The target was an MPN domain-containing protein from Bacillota.

Target sequence: MSLFRKSHLQVIKDTGVYLSVNNKVSRPQDIIDMVSALFPEINYGVEERFIVLFLDTKNTYLNGEVISIGSLNASIVHPREVFKRALLYNSASIVCVHNHPSGVTTPSKEDDSITQRLDEAGRLLGIPVIDHIIVGDNNYYSFKEDNKL

Starting antibody Fv, numbered sequentially along each chain: VH: EVQLQESGPSLVKPSQTLSLTCSVTGDSVADGRWSWIRKFPGNKLEYMGYINSDGNTYYHPSLKSRISITRDTSKNQYYLQLNSVTTEDTATYYCASGSTTVWGAGTTVTVSS VL: DIVLTQSPATLSVTPGDSVSLSCRASQSVDESLHWYQQKSHESPRLLIKYVDERESGIPSRFSGSGSGTDFTLSINSVETEDFGMYFCQQSKSRPLTFGGGTKLEIK

Predicted structure:
Amino acid sequence: MSLFRKSHLQVIKDTGVYLSVNNKVSRPQDIIDMVSALFPEINYGVEERFIVLFLDTKNTYLNGEVISIGSLNASIVHPREVFKRALLYNSASIVCVHNHPSGVTTPSKEDDSITQRLDEAGRLLGIPVIDHIIVGDNNYYSFKEDNKL
Amino acid sequence: EVQLQESGPSLVKPSQTLSLTCSVTGDSVADGRWSWIRKFPGNKLEYMGYINSDGNTYYHPSLKSRISITRDTSKNQYYLQLNSVTTEDTATYYCASGSTTVWGAGTTVTVSS
Amino acid sequence: DIVLTQSPATLSVTPGDSVSLSCRASQSVDESLHWYQQKSHESPRLLIKYVDERESGIPSRFSGSGSGTDFTLSINSVETEDFGMYFCQQSKSRPLTFGGGTKLEIK
Repeated sequence: MSLFRKSHLQVIKDTGVYLSVNNKVSRPQDIIDMVSALFPEINYGVEERFIVLFLDTKNTYLNGEVISIGSLNASIVHPREVFKRALLYNSASIVCVHNHPSGVTTPSKEDDSITQRLDEAGRLLGIPVIDHIIVGDNNYYSFKEDNKL
Repeated sequence: EVQLQESGPSLVKPSQTLSLTCSVTGDSVADGRWSWIRKFPGNKLEYMGYINSDGNTYYHPSLKSRISITRDTSKNQYYLQLNSVTTEDTATYYCASGSTTVWGAGTTVTVSS
Repeated sequence: DIVLTQSPATLSVTPGDSVSLSCRASQSVDESLHWYQQKSHESPRLLIKYVDERESGIPSRFSGSGSGTDFTLSINSVETEDFGMYFCQQSKSRPLTFGGGTKLEIK
């Protein structure tokens, strides 16, 4: 006799908070305000955090997750991990955010590589990457503004 | 304080190549986005293109066949080259920082035989 | 290409007046609309980015509003240093485009 497993997938909403920040993404400052309220460690943490915001068809926040903590590289921030969540949350688009603890927002070659891979996967899946924001001390870098997205 | 200064010829003959230099102080051309914009007689502004932090470029589609934007990080300069100019390329040319909004003073180039 | 139409082409006012300058886009630019000022014999200067975010050093009498296709730059109590050209610019879609400008002049 052999075991044949039947399964289904379910998303269980764990926690929620009420915040006064704008829940729609129209400009980089909206993203920064939202992430600062939801994931304050991005402003104060000693390690890099890679965060993804999952958006609906109206660019309204559906969900957000910390994908990685610690040194970023392309094998850790993988399109598979990002987009399996995007699909499960029924996302129309995503936004990526990470910090440089140094405060310098210039993207590294790894940041460029990760961004390009996510952009390519998003276009294939019909879930575009709207922007990727690097947060520094008192400034930000936007891949969309620099025309890398 | 970031400052940009254009330099180059004020007169170019039709069919020749227009070459301009932007000298940057107070910031590095290796970081961020560095643009060329021109203003035609009659006050029409055209965003010609830019070079970004990784050295890739964007060019206005109408100029793509004849424009080149490059940089030299050791001199902290970036450059505009526009081939095969006509009198319609007569304009004031500005370099500008894309990340800060600082503009050079502009240099007027006349294309005339 | 996204065409930005500015109106009026010329606006003649007395210092102390409050004015509104219009920019209309041929298609939605969401909130990717920016305003520049160019005074005589000067280079352009960014006043407002993303519709309503004033740049550092820009007086509070300048404000922006709008979304989608219709945008307004307002100057409350125009001062003599405010006369010059005003341009809108969109960054939603390539090619990046500017409006034709509005000249603010003394009456």

Nothing here rests on binding measurements; every structure and outcome is a prediction.

The first variant combined heavy-chain Y58F with light-chain E31G and was predicted to bind worse than the starting design. Heavy-chain Y58 had only grazed target N147. Light-chain E31 had rested against target S26 and formed a salt bridge with target R27, although it lay near the like charge of target D30. The variant could not be placed reliably on the target, so the cause remained uncertain.

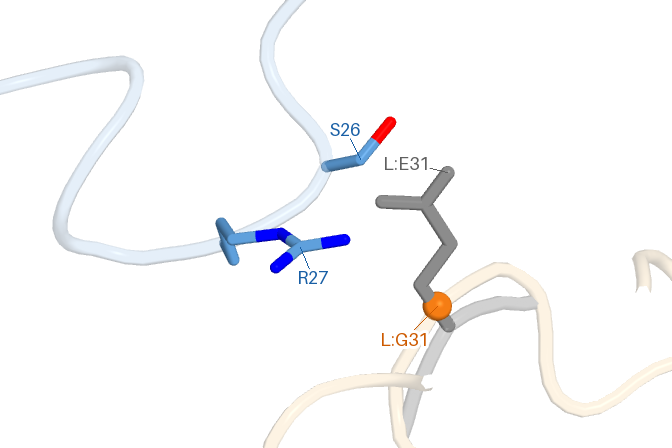
Light-chain E31G is overlaid on the earlier pose, with the old side chain in gray, the new residue in orange, and target S26 and R27 in blue. These views use one predicted model apiece and draw its polar contacts as dashes; the description keeps to bonds found in a majority of the models.

Heavy-chain D31N with light-chain E53L was predicted to weaken binding. Heavy-chain D31 had scarcely reached target T106, whereas light-chain E53, in CDR-L2, had packed against target R27 and paired with its charge. Leucine cannot form that salt bridge, a plausible cost, though no dependable pose emerged to confirm it.

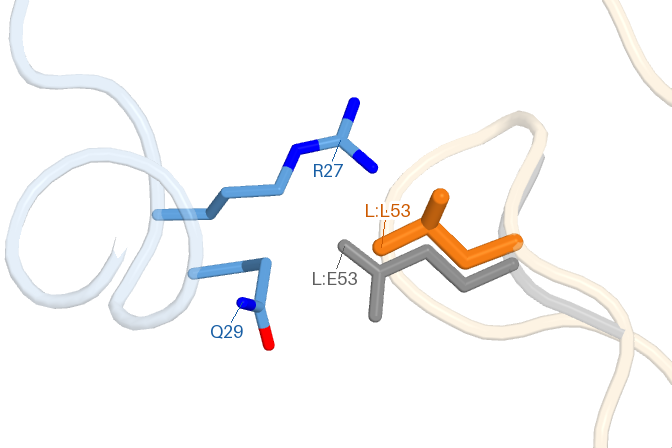
Light-chain E53L is overlaid on the earlier pose beside target R27 and Q29.

With heavy-chain N56S and T101Q, the modelled interaction got weaker. Neither original residue, in CDR-H2 and CDR-H3 respectively, had touched the target steadily, and the new pose was uncertain. The contacts did not explain this result.

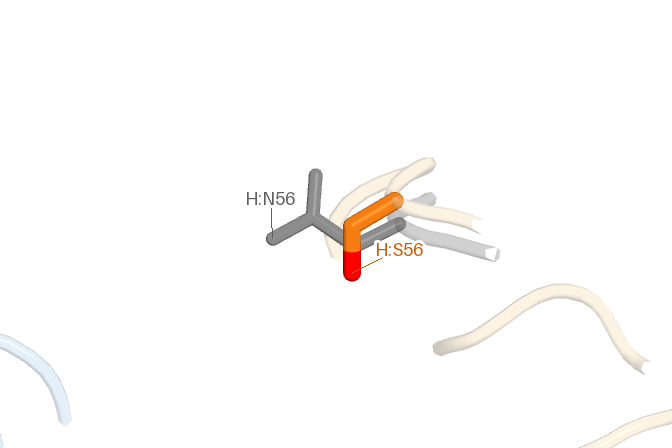
Heavy-chain N56S is overlaid on the earlier pose, with no target residue close enough to draw.

A variant carrying heavy-chain Y58F and light-chain R94A was expected to be a weaker binder. Both positions faced target N147, but heavy-chain Y58 had merely brushed it, while light-chain R94 had packed against it and made a hydrogen bond. Shortening the arginine may have removed that support, although the new contacts could not be resolved.

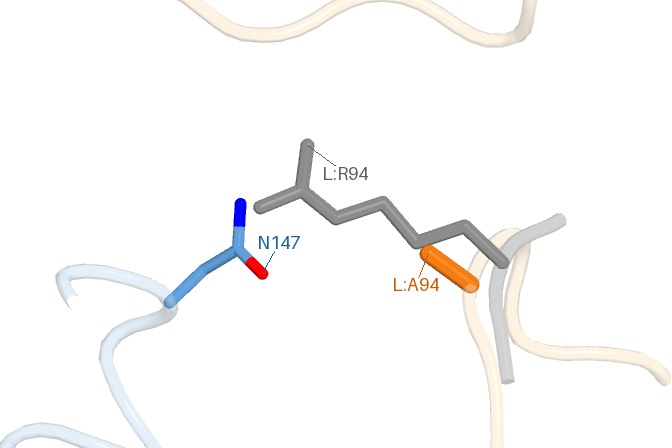
Light-chain R94A is overlaid on the earlier pose next to target N147.

Heavy-chain R33P and S53T, together with light-chain E31G, weakened the modelled interaction. Heavy-chain R33 had hydrogen-bonded to the backbone of target E145, and heavy-chain S53 to target D146 and K148. Proline lacks arginine's hydrogen-bond donors, and glycine cannot keep the salt bridge to target R27. No trustworthy pose was obtained, and no single mutation could be blamed.

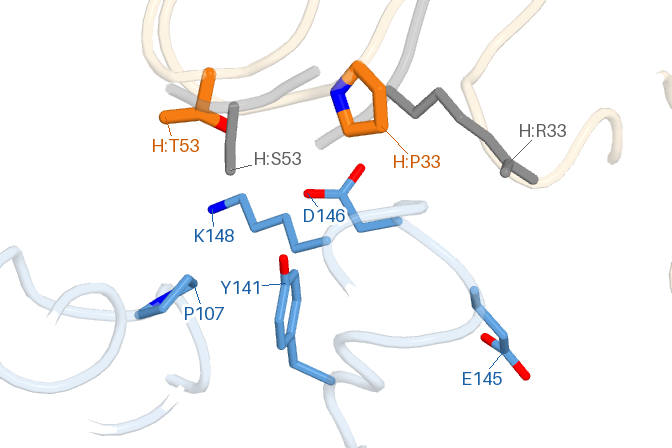
Heavy-chain R33P and S53T are overlaid on the earlier pose near target E145, D146 and K148.

The heavy-chain R33F and S53D variant was predicted to bind worse, leaving the starting design as the running best. A phenyl ring cannot replace the hydrogen bond to target E145, and aspartate would bring a negative charge close to target D146. Both explanations were tentative because the variant had no well-defined pose.

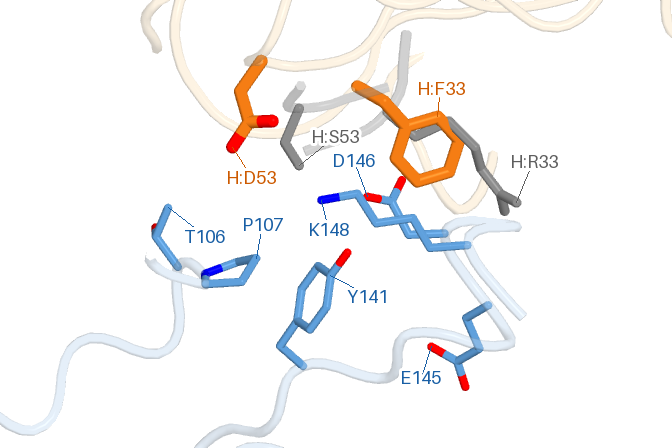
Heavy-chain R33F and S53D are overlaid on the earlier pose near target Y141, E145, D146 and K148.

Heavy-chain R33P with light-chain K92E was predicted to strengthen binding, and this variant became the running best. In place of arginine's bond to target E145, the proline packed against target D146 and K148. Light-chain K92 had made no steady contact, whereas the glutamate hydrogen-bonded through its backbone to target K144.

The pose also shifted. Heavy-chain Y47 gained a hydrogen bond to target N147, heavy-chain Y50 moved its bond to that residue's backbone, and light-chain D30 gained a salt bridge with target K24. Hydrogen bonds from heavy-chain S53 to target K148 and from light-chain R94 to target N147 were lost. Since R33P had also appeared in an unfavorable variant, the gain may have depended on its partner mutation and this rearrangement.

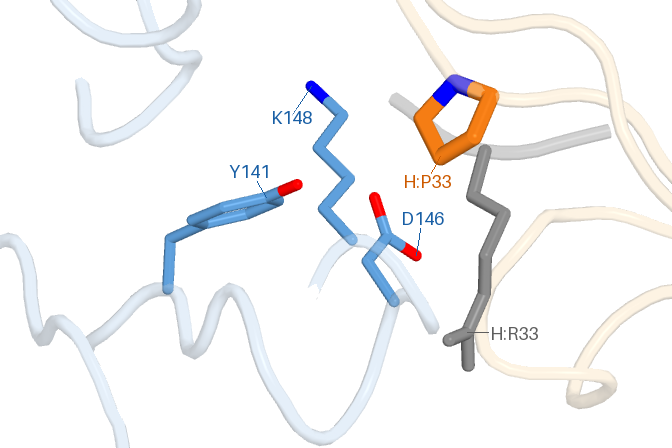
Heavy-chain R33P is shown with target Y141, D146 and K148, with the old binder overlaid on the new pose.

On this background, heavy-chain Y58F and light-chain E31G made the modelled interaction far weaker. Heavy-chain Y58 had no steady contact in the running best, but light-chain E31 still engaged target S26 and R27. Losing those contacts was a possible cause, though the variant's placement was too uncertain to tell.

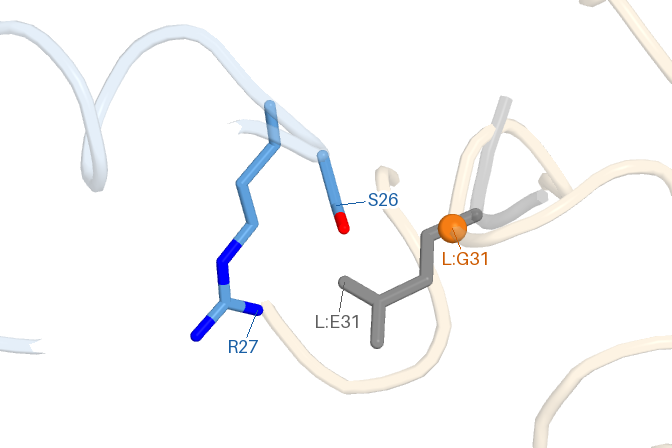
Light-chain E31G is shown beside target S26 and R27.

The heavy-chain S53T and D54S variant was predicted to bind better, and both CDR-H2 mutations were carried forward. Heavy-chain S53 had been bonded to target D112, while the threonine hydrogen-bonded to target D146 and K148. Heavy-chain D54 had only skimmed target D112 and Q116, while the new serine bonded to target D112 and K148. Neutral hydroxyls can both donate and accept hydrogen bonds, which probably suited this patch of mixed charge better than a carboxylate did. The gain came despite losses elsewhere, including the bond from heavy-chain Y47 to target N147.

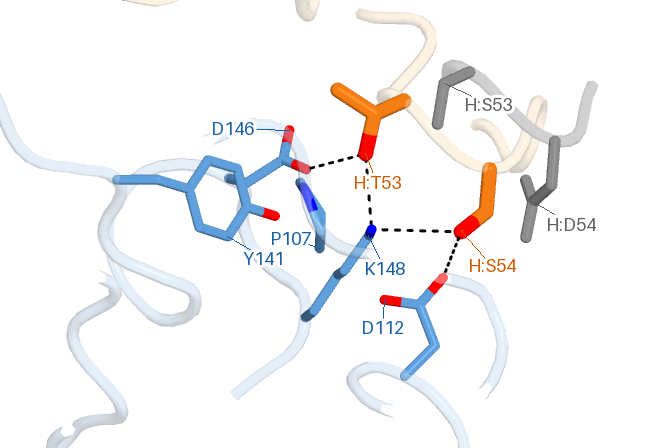
Heavy-chain S53T and D54S are shown with target D112, D146 and K148, with the old binder overlaid on the new pose.

Light-chain D30L and E31G were predicted to weaken binding greatly. Light-chain D30 had made only glancing contact with target K24 and S26, while light-chain E31 held its salt bridge to target R27. Removing both acids from CDR-L1 may have reduced attraction to this basic stretch in this background, but no reliable pose was available.

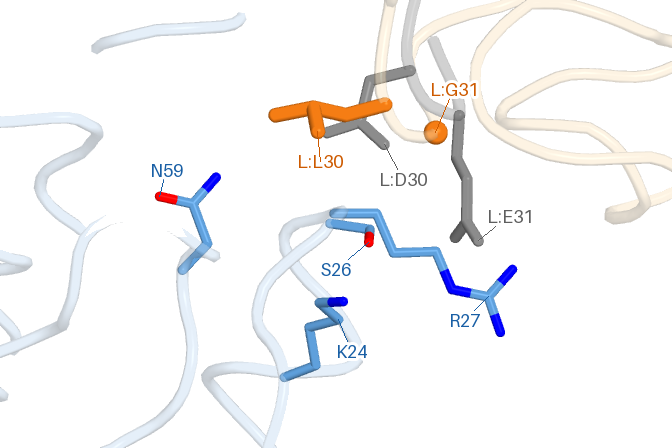
Light-chain D30L and E31G are shown with target K24, S26, R27 and N59.

Light-chain D30N, Y50W and R94T gave a variant expected to be a much weaker binder. The tryptophan kept tyrosine's contacts with target R27, P28 and E145 and added packing against the last. However, the asparagine made no steady contact, and the threonine lost arginine's hydrogen bond to target N147. The pose shifted, and heavy-chain T53 lost its bonds to target D146 and K148. These losses apparently outweighed the gains, which included a salt bridge from light-chain K49 to target E145.

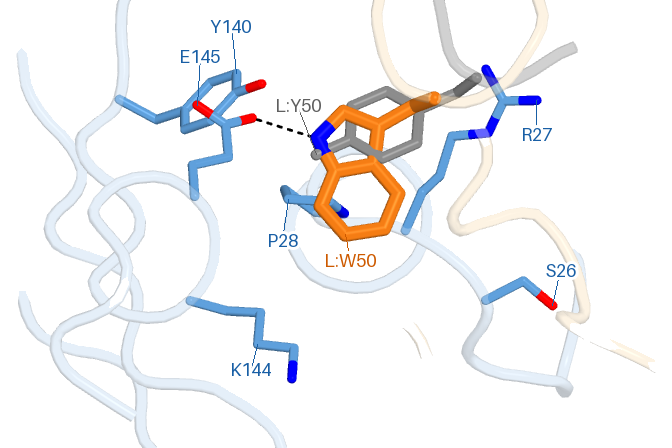
Light-chain Y50W is shown among target residues including R27, P28 and E145.

With heavy-chain Y50D and Y58F plus light-chain E31G, the modelled interaction got stronger, and all three entered the running best. Heavy-chain Y50 had packed against target N147, which the new aspartate and phenylalanine only brushed. The glycine gave up the salt bridge to target R27 but removed a negative charge near target D30. Elsewhere, light-chain E92 gained a salt bridge with target K144.

Heavy-chain Y58F and light-chain E31G had twice been unfavorable as a pair. Their effect therefore seemed to depend on heavy-chain Y50D, the retained heavy-chain S53T and D54S, or both.

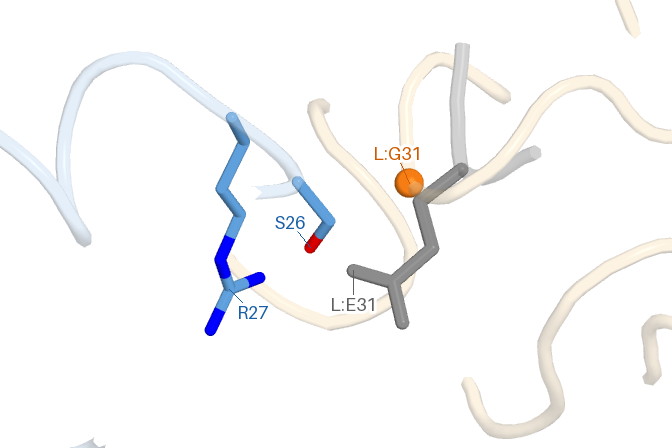
Light-chain E31G is shown next to target S26 and R27.

Heavy-chain G32A and F58S with light-chain D30L were predicted to strengthen binding and were all retained. Heavy-chain position 32 stayed without steady contact, and heavy-chain position 58 still only grazed target N147. The clearest change was that the leucine packed against target S26, where aspartate had lightly touched target S26 and N59. That packing may have helped, but D30L was not tested alone and had been part of an unfavorable variant on an earlier background.

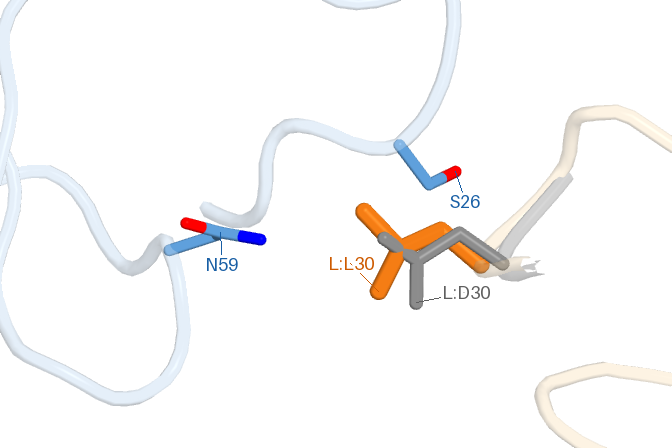
Light-chain D30L is shown with target S26 and N59.

The variant with heavy-chain S58T and light-chain D52Y and E53D was predicted to bind worse. The threonine gained a hydrogen bond to target N147, and light-chain D53 preserved a salt bridge with target R27. The tyrosine, however, replaced the salt bridge from light-chain D52 to that arginine with a marginal contact, and light-chain Y50 lost its backbone bond to it. A looser hold on target R27 was the likely cost.

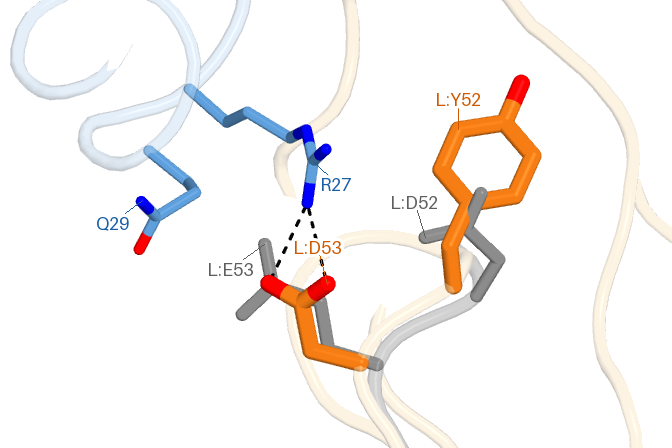
Light-chain D52Y and E53D are shown with target R27 and Q29.

Light-chain L30G and Y50F left the modelled interaction far weaker. Glycine gave up leucine's packing against target S26. Phenylalanine kept the contacts with target R27 and P28 but, lacking a hydroxyl, lost the hydrogen bond to target E145. Either loss, or both, could have been responsible.

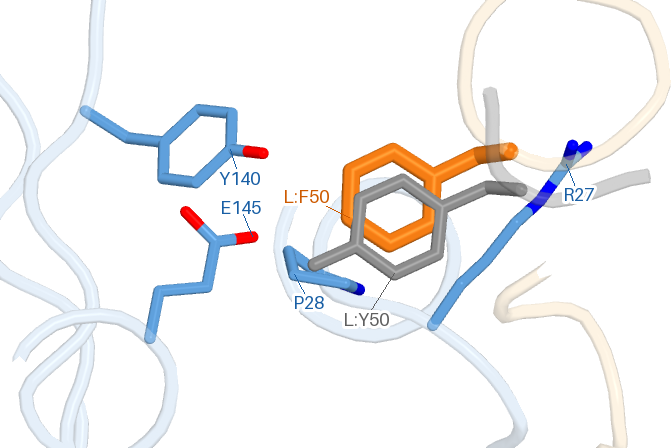
Light-chain Y50F is shown with target R27, P28, Y140 and E145.

The best design overall carried heavy-chain G32A, R33P, Y50D, S53T, D54S and Y58S, with light-chain D30L, E31G and K92E. It was predicted to bind far better than the starting design, and its interface was modelled with confidence.

Final sequence: VH: EVQLQESGPSLVKPSQTLSLTCSVTGDSVADAPWSWIRKFPGNKLEYMGDINTSGNTSYHPSLKSRISITRDTSKNQYYLQLNSVTTEDTATYYCASGSTTVWGAGTTVTVSS VL: DIVLTQSPATLSVTPGDSVSLSCRASQSVLGSLHWYQQKSHESPRLLIKYVDERESGIPSRFSGSGSGTDFTLSINSVETEDFGMYFCQQSESRPLTFGGGTKLEIK

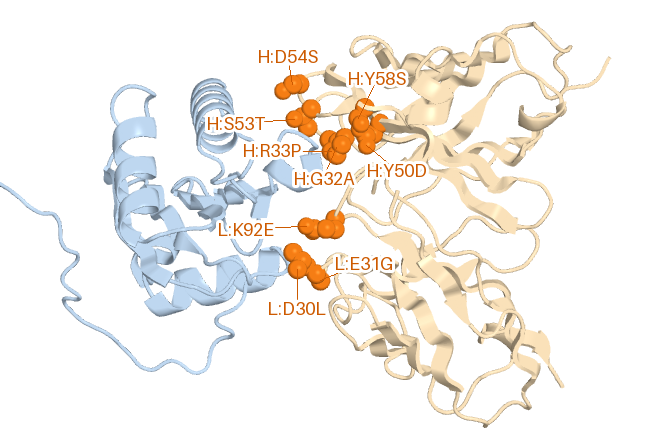
The final complex is shown with the target in pale blue, the binder in pale orange, and side chains that differ from the start as orange spheres.

The predictions favored a binder that held two regions of the target. Around target S26 to P28, they favored acids at light-chain 52 and 53 to pair with target R27. At light-chain 50, they favored a tyrosine that packed against target R27 and P28 while hydrogen-bonding to target E145. In the final background, light-chain L30 packed against target S26, and light-chain G31 bonded to it backbone to backbone.

Along target K144 to K148, they favored small, neutral polar side chains: heavy-chain N52 for the backbone of target D146 and N147, heavy-chain T53 for target D146 and K148, and heavy-chain S54 for target K148. Light-chain E92 supplied an acid for target K144, and light-chain R94 a long hydrogen-bond donor for target N147.

Combinations were disfavored when they put an acid at heavy-chain 53, removed either acid at light-chain 52 or 53, replaced light-chain Y50 or shortened light-chain R94. Because every variant carried several mutations, these preferences were inferences, and heavy-chain R33P and light-chain D30L and E31G were favored only in particular combinations.